# Stepwise side-chain swaps in a nanobody against a RelE toxin

The starting design was a 124-residue nanobody, modelled against a face made of a strand and neighbouring helices on the bacterial toxin of the Qin prophage RelE-RelB toxin-antitoxin system. No laboratory measurements were made: every structure was predicted, and each effect was judged from the modelled interface.

Target sequence: MTYKLSFHPKALEEWNNLDNRIKKRFKKKLAERLDNPHVPKSKLHGDLSHCYKIKLLKDGYRLVYQVNENSVTVMVVAVGQRDKSKAYEAAIKRLK

Starting nanobody: QVQLVESGGGLVQAGGSLRLSCAASGRSFKPVLNGWFRQAPGKEREFVAAISTFLDSTYYADSVKGRFTISRDNAKNTVYLQMNSLKPEDTAVYYCAASLTVTVDVSPSEYQYWGQGTQVTVSS

A model of the two together, with the target as the first chain:
């Protein structure tokens, strides 16, 4: 089953500011996650229940997505560079 | 605030051409899926065309394939619909739309942002 992909409006702003090279790397990883979005090693906890992360390790980028089983949708909630907490803090604020 | 504004509608004779434009206000709003829909009097709004910059692809309703071309100028944040070989049955109000979802859908309910519409009238 392939999930739909959508963006939180603020995550879309962040996505649009990424270099094309970084977008291509995230697109490849997102395509894999749309076929199987529940990746245990990537699962987030606490306030970010139903969320997972994708890291671009060498580039220092992180993307947080939420899985909604009712709508069969993966929603990108935050994407950003480097600061270990900023993407997670943004995701928490956006999902309230 | 996101606003989509259509322009380029008007009256044209059958066989003629028009180019519709859809400009997005707001400097940071650049949706990855943009579409055109149309609605004739007494009919439901129907899908015309879509362009996805996430999928790098275009999609068309069967009734317009080969006649209409959707394109996007990212620098101007503007989506275009080039309509050639127009027929009287193309007469409608044309709406541009945008979606936060990257997968193309023909259903209007999958689009979150809409313009006010521009009238296209094709006379015989």
């Amino acid at each position: 089953m392939t999930y739909k992909l959508s963006f939180h409006p603020k995550a879309l702003e962040e996505w649009n500011n990424l270099d094309n090279r970084i977008k291509k790397r995230f697109k490849k990883k997102l395509a894999e996650r749309l076929d199987n979005p529940h990746v245990p090693k990537s699962k987030l906890h606490g306030d970010l229940s139903h969320c997972y992360k994708i890291k671009l390790l060498k580039d220092g980028y992180r993307l947080v997505y939420q899985v909604n089983e009712n709508s069969v949708t993966v929603m990108v909630v935050a994407v950003g560079q480097r600061d270990k907490s900023k993407a997670y803090e943004a995701a928490i604020k956006r999902l309230k | 605030q996101v606003q989509l504004v259509e322009s380029g509608g008007g009256l044209v004779q059958a066989g003629g051409s028009l180019r519709l434009s859809c400009a997005a206000s707001g400097r940071s709003f650049k949706p990855v899926l943009n579409g055109w829909f149309r609605q004739a009097p007494g009919k439901e709004r129907e899908f015309v065309a879509a362009i996805s910059t996430f999928l790098d692809s275009t999609y068309y309703a069967d009734s317009v394939k080969g006649r209409f071309t959707i394109s996007r100028d990212n620098a101007k944040n503007t989506v275009y619909l080039q309509m050639n070989s127009l027929k009287p049955e193309d007469t409608a109000v044309y709406y541009c739309a945008a979606s936060l979802t990257v997968t193309v859908d023909v259903s209007p309910s999958e689009y979150q942002y809409w313009g006010q519409g521009t009238q296209v009238t094709v006379s015989s």

Residues are numbered sequentially along each chain, without an antibody numbering scheme. The binder's CDR3 loop lay along the target strand, pairing backbone to backbone through L100 with target F7 and through V102 with target L5, while its E110 formed a salt bridge with target K4. In CDR2, F54 sat against target L5, F7, W15 and K27. In CDR1, S28 met target E13, and K30 made a backbone hydrogen bond to target N16.

Each step was made on, and compared with, the parent sequence, meaning the best design up to that point. All swaps were in the binder.

## 1. S28N

S28, a small polar residue in CDR1, rested against target E13. The swap to asparagine had no appreciable effect on predicted binding. N28 kept the same contact, suggesting that either polar side chain suited this spot. The parent sequence stayed as it was.

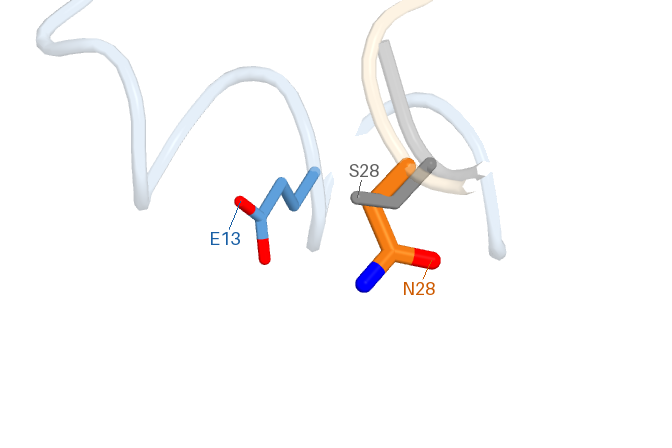
S28N beside target E13, with the old side chain in gray, the new one in orange and target residues in blue. Each close-up shows one of several predicted models, with close polar atoms joined by dashes; the discussion ignores those that don't recur across predictions.

## 2. F54Y

F54 in CDR2 lay against target L5, F7, W15 and K27, with a backbone hydrogen bond to K27. What F54Y produced was tighter predicted binding, and it was carried forward.

Y54 kept all these contacts, and binder V32 now rested against target F7. Tyrosine preserves the aromatic ring that suits this largely nonpolar patch. Its hydroxyl gained no identified hydrogen bond, so the benefit may have come from slightly different seating of the loops.

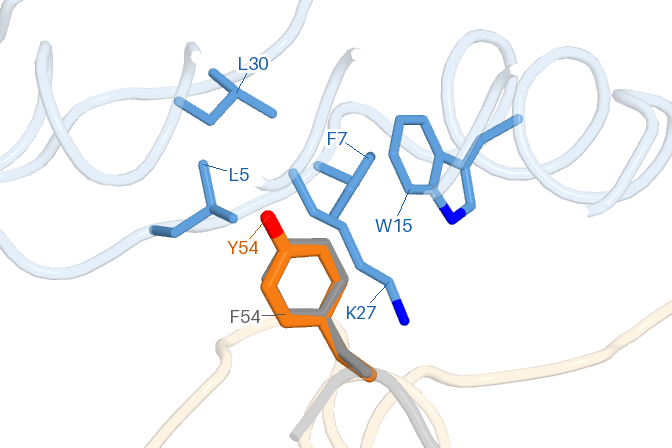
F54Y among target L5, F7, W15, K27 and L30.

## 3. Y54W, L100N and V102L

Y54 occupied the nonpolar patch, while L100 and V102 paired with the target strand and leaned on target P9 and L5, respectively. When the three swaps were made, predicted binding went down sharply, and they were discarded.

The model could not place the variant reliably. A larger ring at 54, a polar amide at 100 or a longer side chain at 102 could each have disturbed the fit.

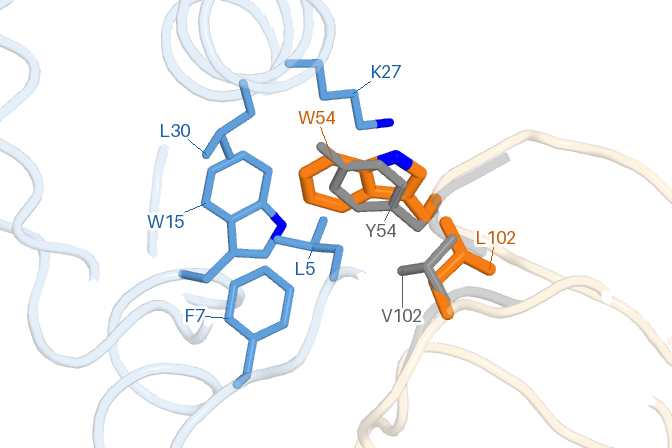
Y54W and V102L with target L5, F7, W15, K27 and L30.

## 4. P31K

P31 in CDR1 only grazed target L12. Replacing it with lysine greatly weakened predicted binding and left no dependable model of the complex. So light a contact hardly explained the loss. Proline restricts the backbone and may have held CDR1 in a shape that flexible, charged lysine could not maintain. The parent sequence kept P31.

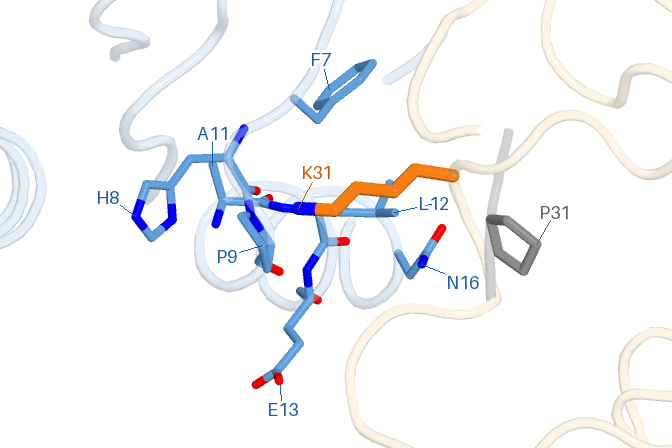
P31K overlaid on the parent's pose, near target F7, P9, L12, E13 and N16.

## 5. V32T

V32 in CDR1 rested against the ring of target F7. V32T produced much weaker predicted binding, with an uncertain placement, and was not kept. Threonine has nearly the shape of valine but carries a hydroxyl in place of a methyl group. The likely cost was putting a polar group against a nonpolar surface.

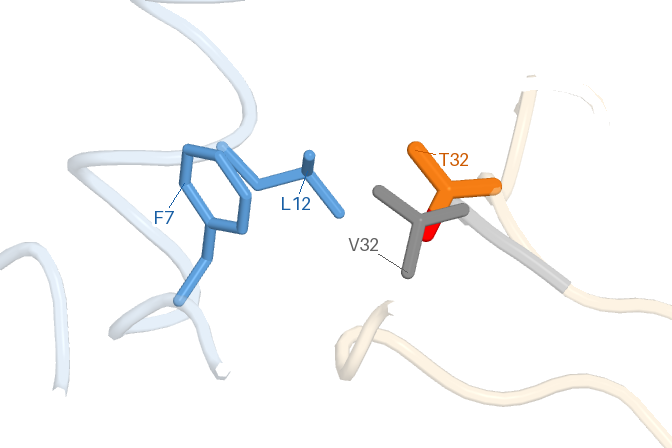
V32T beside target F7 and L12.

## 6. Y54D

The ring of binder Y54 spanned target L5, F7, W15 and K27. With aspartate in its place, predicted binding went down, and the swap was dropped. No reliable arrangement emerged. Although target K27 offered a nearby positive charge, a short carboxylate probably could not replace the ring's broad nonpolar contact.

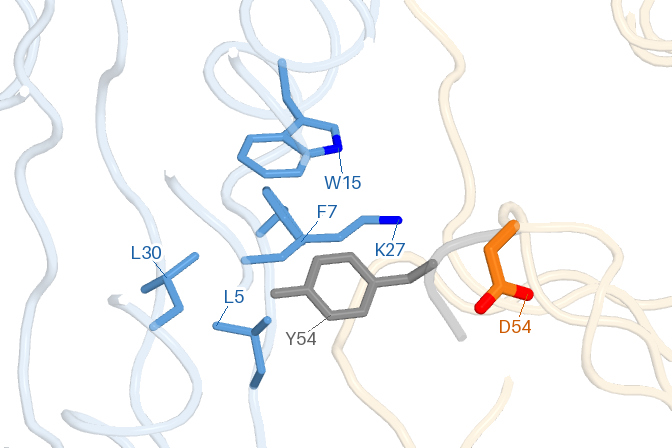
Y54D overlaid on the parent's pose, among target L5, F7, W15, K27 and L30.

## 7. Y54Q

This step replaced the same tyrosine, set against the same patch, with glutamine. Y54Q markedly weakened predicted binding, left the docking unresolved and was rejected. Glutamine is neutral and longer than aspartate, so charge alone was unlikely to explain the losses at this position. Both variants lacked the flat aromatic surface.

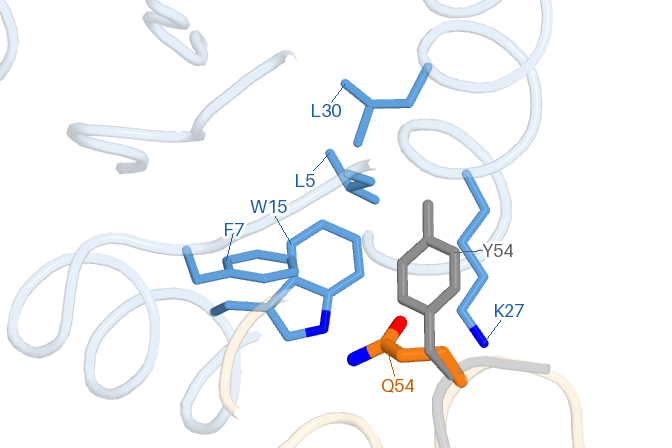
Y54Q overlaid on the parent's pose, among target L5, F7, W15, K27 and L30.

## 8. K30R, V102M and Y113H

Binder K30 made a backbone hydrogen bond to target N16, V102 paired with and rested on target L5, and Y113 in CDR3 brushed target P9. Together the swaps produced far weaker predicted binding, and none was retained.

The complex was too uncertain for contacts to be read. Methionine may have suited the strand pairing less well than β-branched valine, but its effect could not be separated from the others.

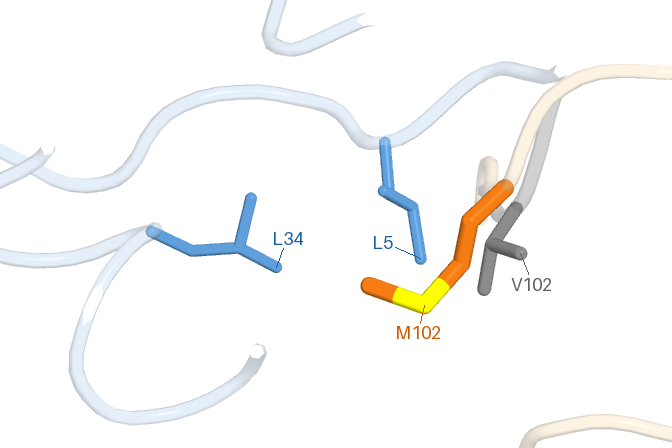
V102M overlaid on the parent's pose, near target L5 and L34.

## 9. Y54N, L100R and E110Q

Binder Y54 covered the nonpolar patch, L100 lay against target P9, and E110 formed the salt bridge with target K4. With all three replaced, predicted binding fell steeply, and the parent sequence stood.

No trustworthy placement was found. The set removed an aromatic ring, put a charge at a nonpolar contact and neutralized the partner of target K4, any of which might have contributed.

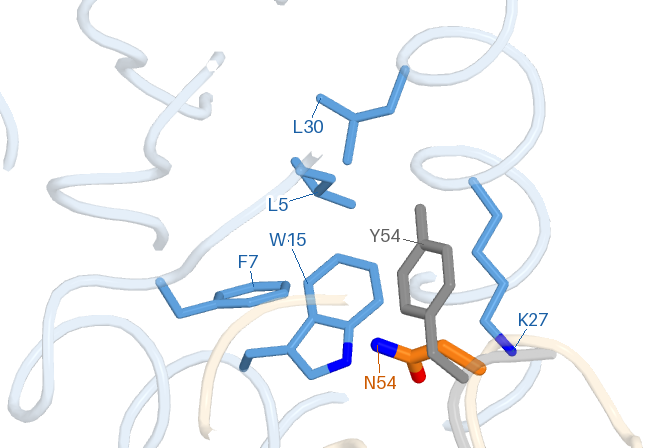
Y54N overlaid on the parent's pose, among target L5, F7, W15, K27 and L30.

## 10. Y54S, L100T and Y113F

Binder Y54 and L100 lay against the patch and the strand, respectively, and Y113 lightly met target P9. The three swaps weakened predicted binding and were set aside.

The nanobody was modelled in a different orientation, in which none of the new residues consistently reached the target. Shrinking the side chains at 54 and 100 plausibly removed support for the original arrangement.

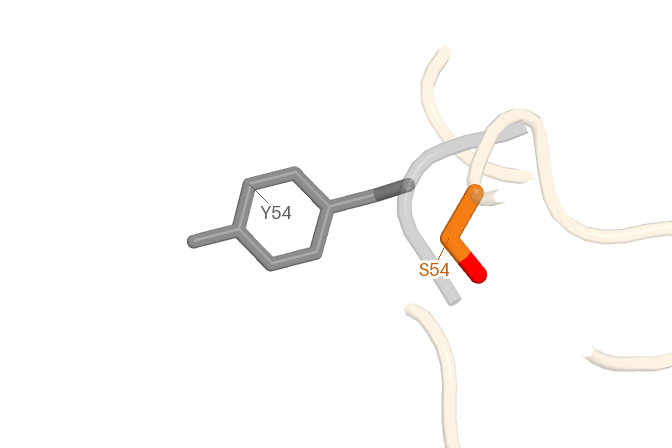
Y54S with the parent binder overlaid on the variant's pose, and no target residue near enough to draw.

## 11. L100T

L100 paired with the backbone of target F7 and rested against target P9. On its own, L100T produced much weaker predicted binding, with no secure placement, and was not adopted.

Threonine can make the same backbone hydrogen bonds, so the loss suggested that leucine's larger nonpolar side chain mattered too. The drop exceeded that in step 10, which included this swap, but that variant had docked differently.

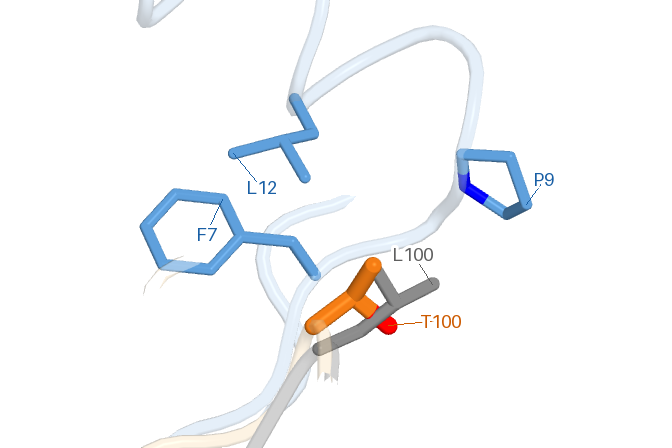
L100T overlaid on the parent's pose, near target F7, P9 and L12.

## 12. D56V

D56 in CDR2 made only glancing contact with target K27. When it became valine, predicted binding went down sharply and the docking became unreliable. The slight contact did not account for this. Aspartate may have attracted the lysine at a distance or supported the turn carrying binder Y54. The parent sequence kept D56.

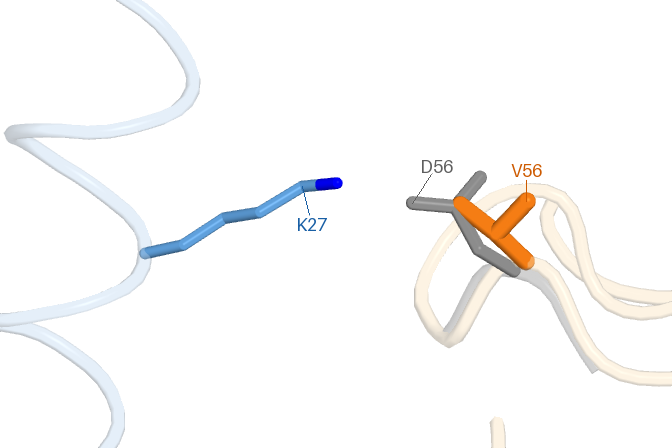
D56V overlaid on the parent's pose, beside target K27.

## 13. L100M, T101Q and Y113W

In CDR3, L100 met target F7 and P9, T101 lay against target K4 and S6, and Y113 skimmed target P9. The combination weakened predicted binding and was discarded. The model gave no firm arrangement. Longer or bulkier side chains may have crowded the strand pairing, though no single swap could be blamed.

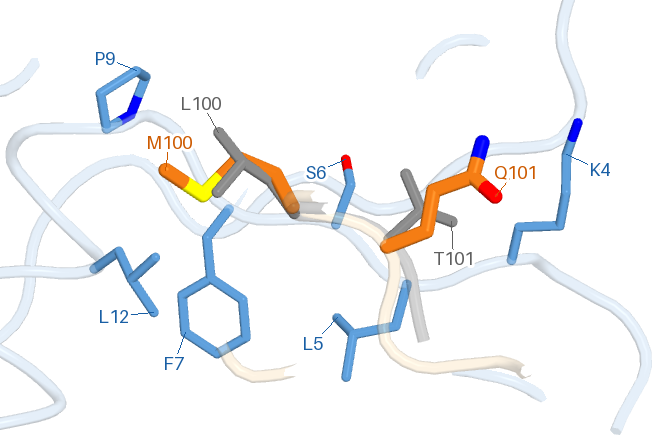
L100M and T101Q along target K4, L5, S6, F7, P9 and L12.

## 14. V32P

Binder V32 still rested against target F7. What V32P produced was much tighter predicted binding, and the variant became the parent sequence.

P32 lay against target L12 instead. Proline kept the position nonpolar, unlike the threonine of step 5, and next to binder P31 it probably stiffened CDR1 in a shape suited to the target helix.

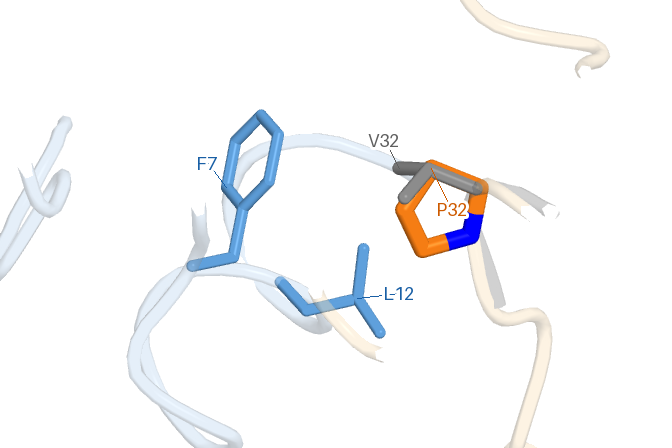
V32P beside target F7 and L12.

## 15. P31R, Y54R and T101D

In the new parent sequence, P31 grazed target L12, Y54 held the nonpolar patch, and T101 lightly met target L5 and S6. With these three swaps, predicted binding dropped steeply, and they were rejected.

The variant could not be placed with any certainty. Losing the proline and the ring echoed steps 4, 6 and 7, and arginines near target K23 and K27 may have added repulsion.

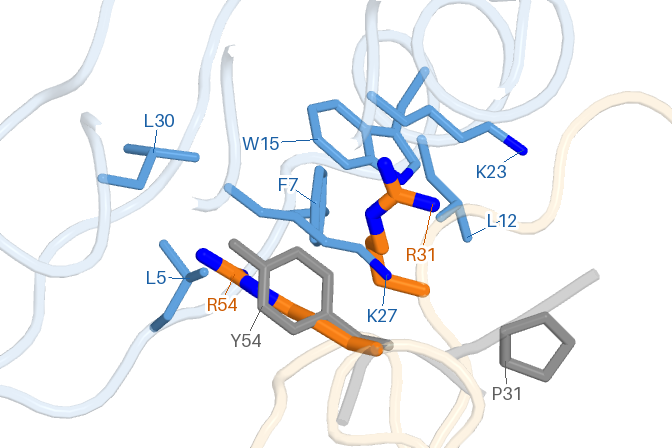
Y54R and P31R overlaid on the parent's pose, near target L5, F7, L12, W15, K23, K27 and L30.

## 16. S28N, L33V and T53S

In CDR1, S28 now only brushed target E13, and L33 had no consistent target contact. T53 in CDR2 grazed target K27. The three swaps improved predicted binding and were carried forward together.

Neither N28 nor V33 reliably touched the target, and S53 still grazed target K27, so the contacts did not explain the gain. Smaller side chains at 33 and 53 may have let the loops settle, but neither was tested alone, and S28N had been neutral only in an earlier background.

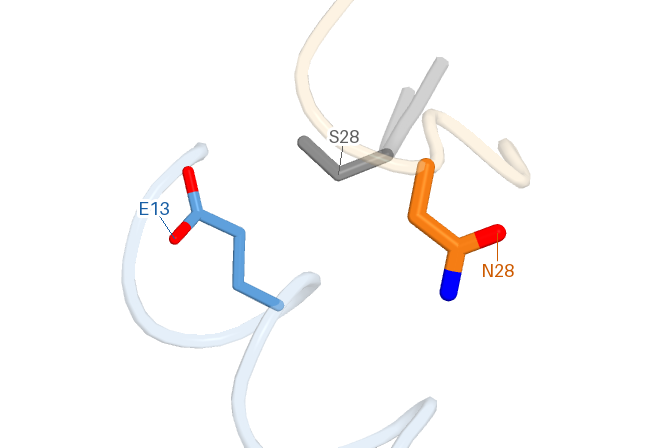
S28N near target E13.

## 17. Y54F, T101S and E110L

Binder Y54 sat on its patch, T101 lightly met target L5 and S6, and E110 paired with target K4. These swaps produced far weaker predicted binding and were not kept.

F54 retained the tyrosine's contacts, and S101 formed a hydrogen bond to the backbone of target L5, but L110 lost touch with the target. The missing salt bridge was a plausible cause, although the set also reversed the favorable swap of step 2.

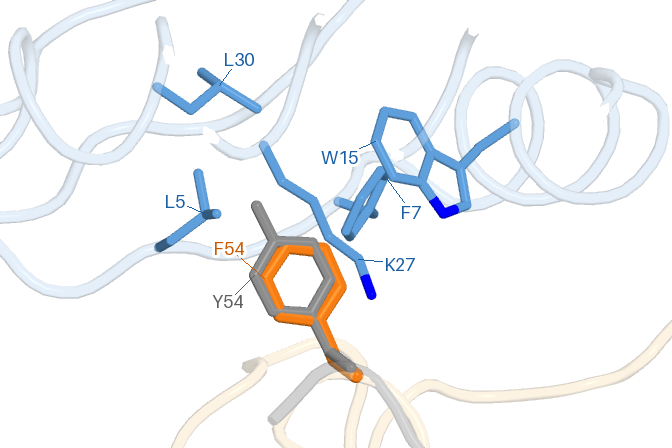
Y54F among target L5, F7, W15, K27 and L30.

## The resulting design

The best design came from step 16 and carried S28N, V32P, L33V, T53S and F54Y. Its predicted binding was far stronger than that of the starting nanobody, and its interface was modelled with confidence.

Final nanobody: QVQLVESGGGLVQAGGSLRLSCAASGRNFKPPVNGWFRQAPGKEREFVAAISSYLDSTYYADSVKGRFTISRDNAKNTVYLQMNSLKPEDTAVYYCAASLTVTVDVSPSEYQYWGQGTQVTVSS

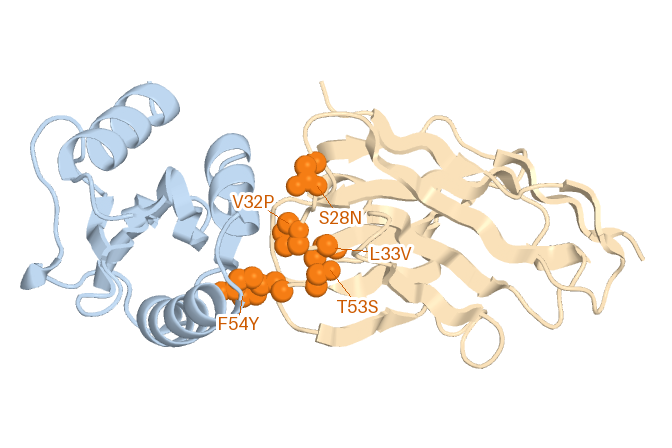
The whole final complex, with the target in pale blue, the binder in pale orange and side chains that differ from the start as orange spheres.

## What the target asked of a binder

The predictions favored an aromatic ring at binder position 54, tyrosine over phenylalanine, against target L5, F7, W15 and K27. They also favored CDR3 pairing with the target strand through nonpolar L100 and V102. In CDR1, they favored prolines at 31 and 32 beside target L12, with K30 keeping its backbone hydrogen bond to target N16. Acidic residues were retained near the target's lysines, D56 by K27 and E110 by K4, although 110, like 30 and 102, was only changed in combinations.

The predictions argued against threonine at 32 or 100, lysine at 31, valine at 56, and polar, non-aromatic side chains at 54. Even light contacts could mark sensitive positions, so they favored preserving loop shape along with the nonpolar core of the interface.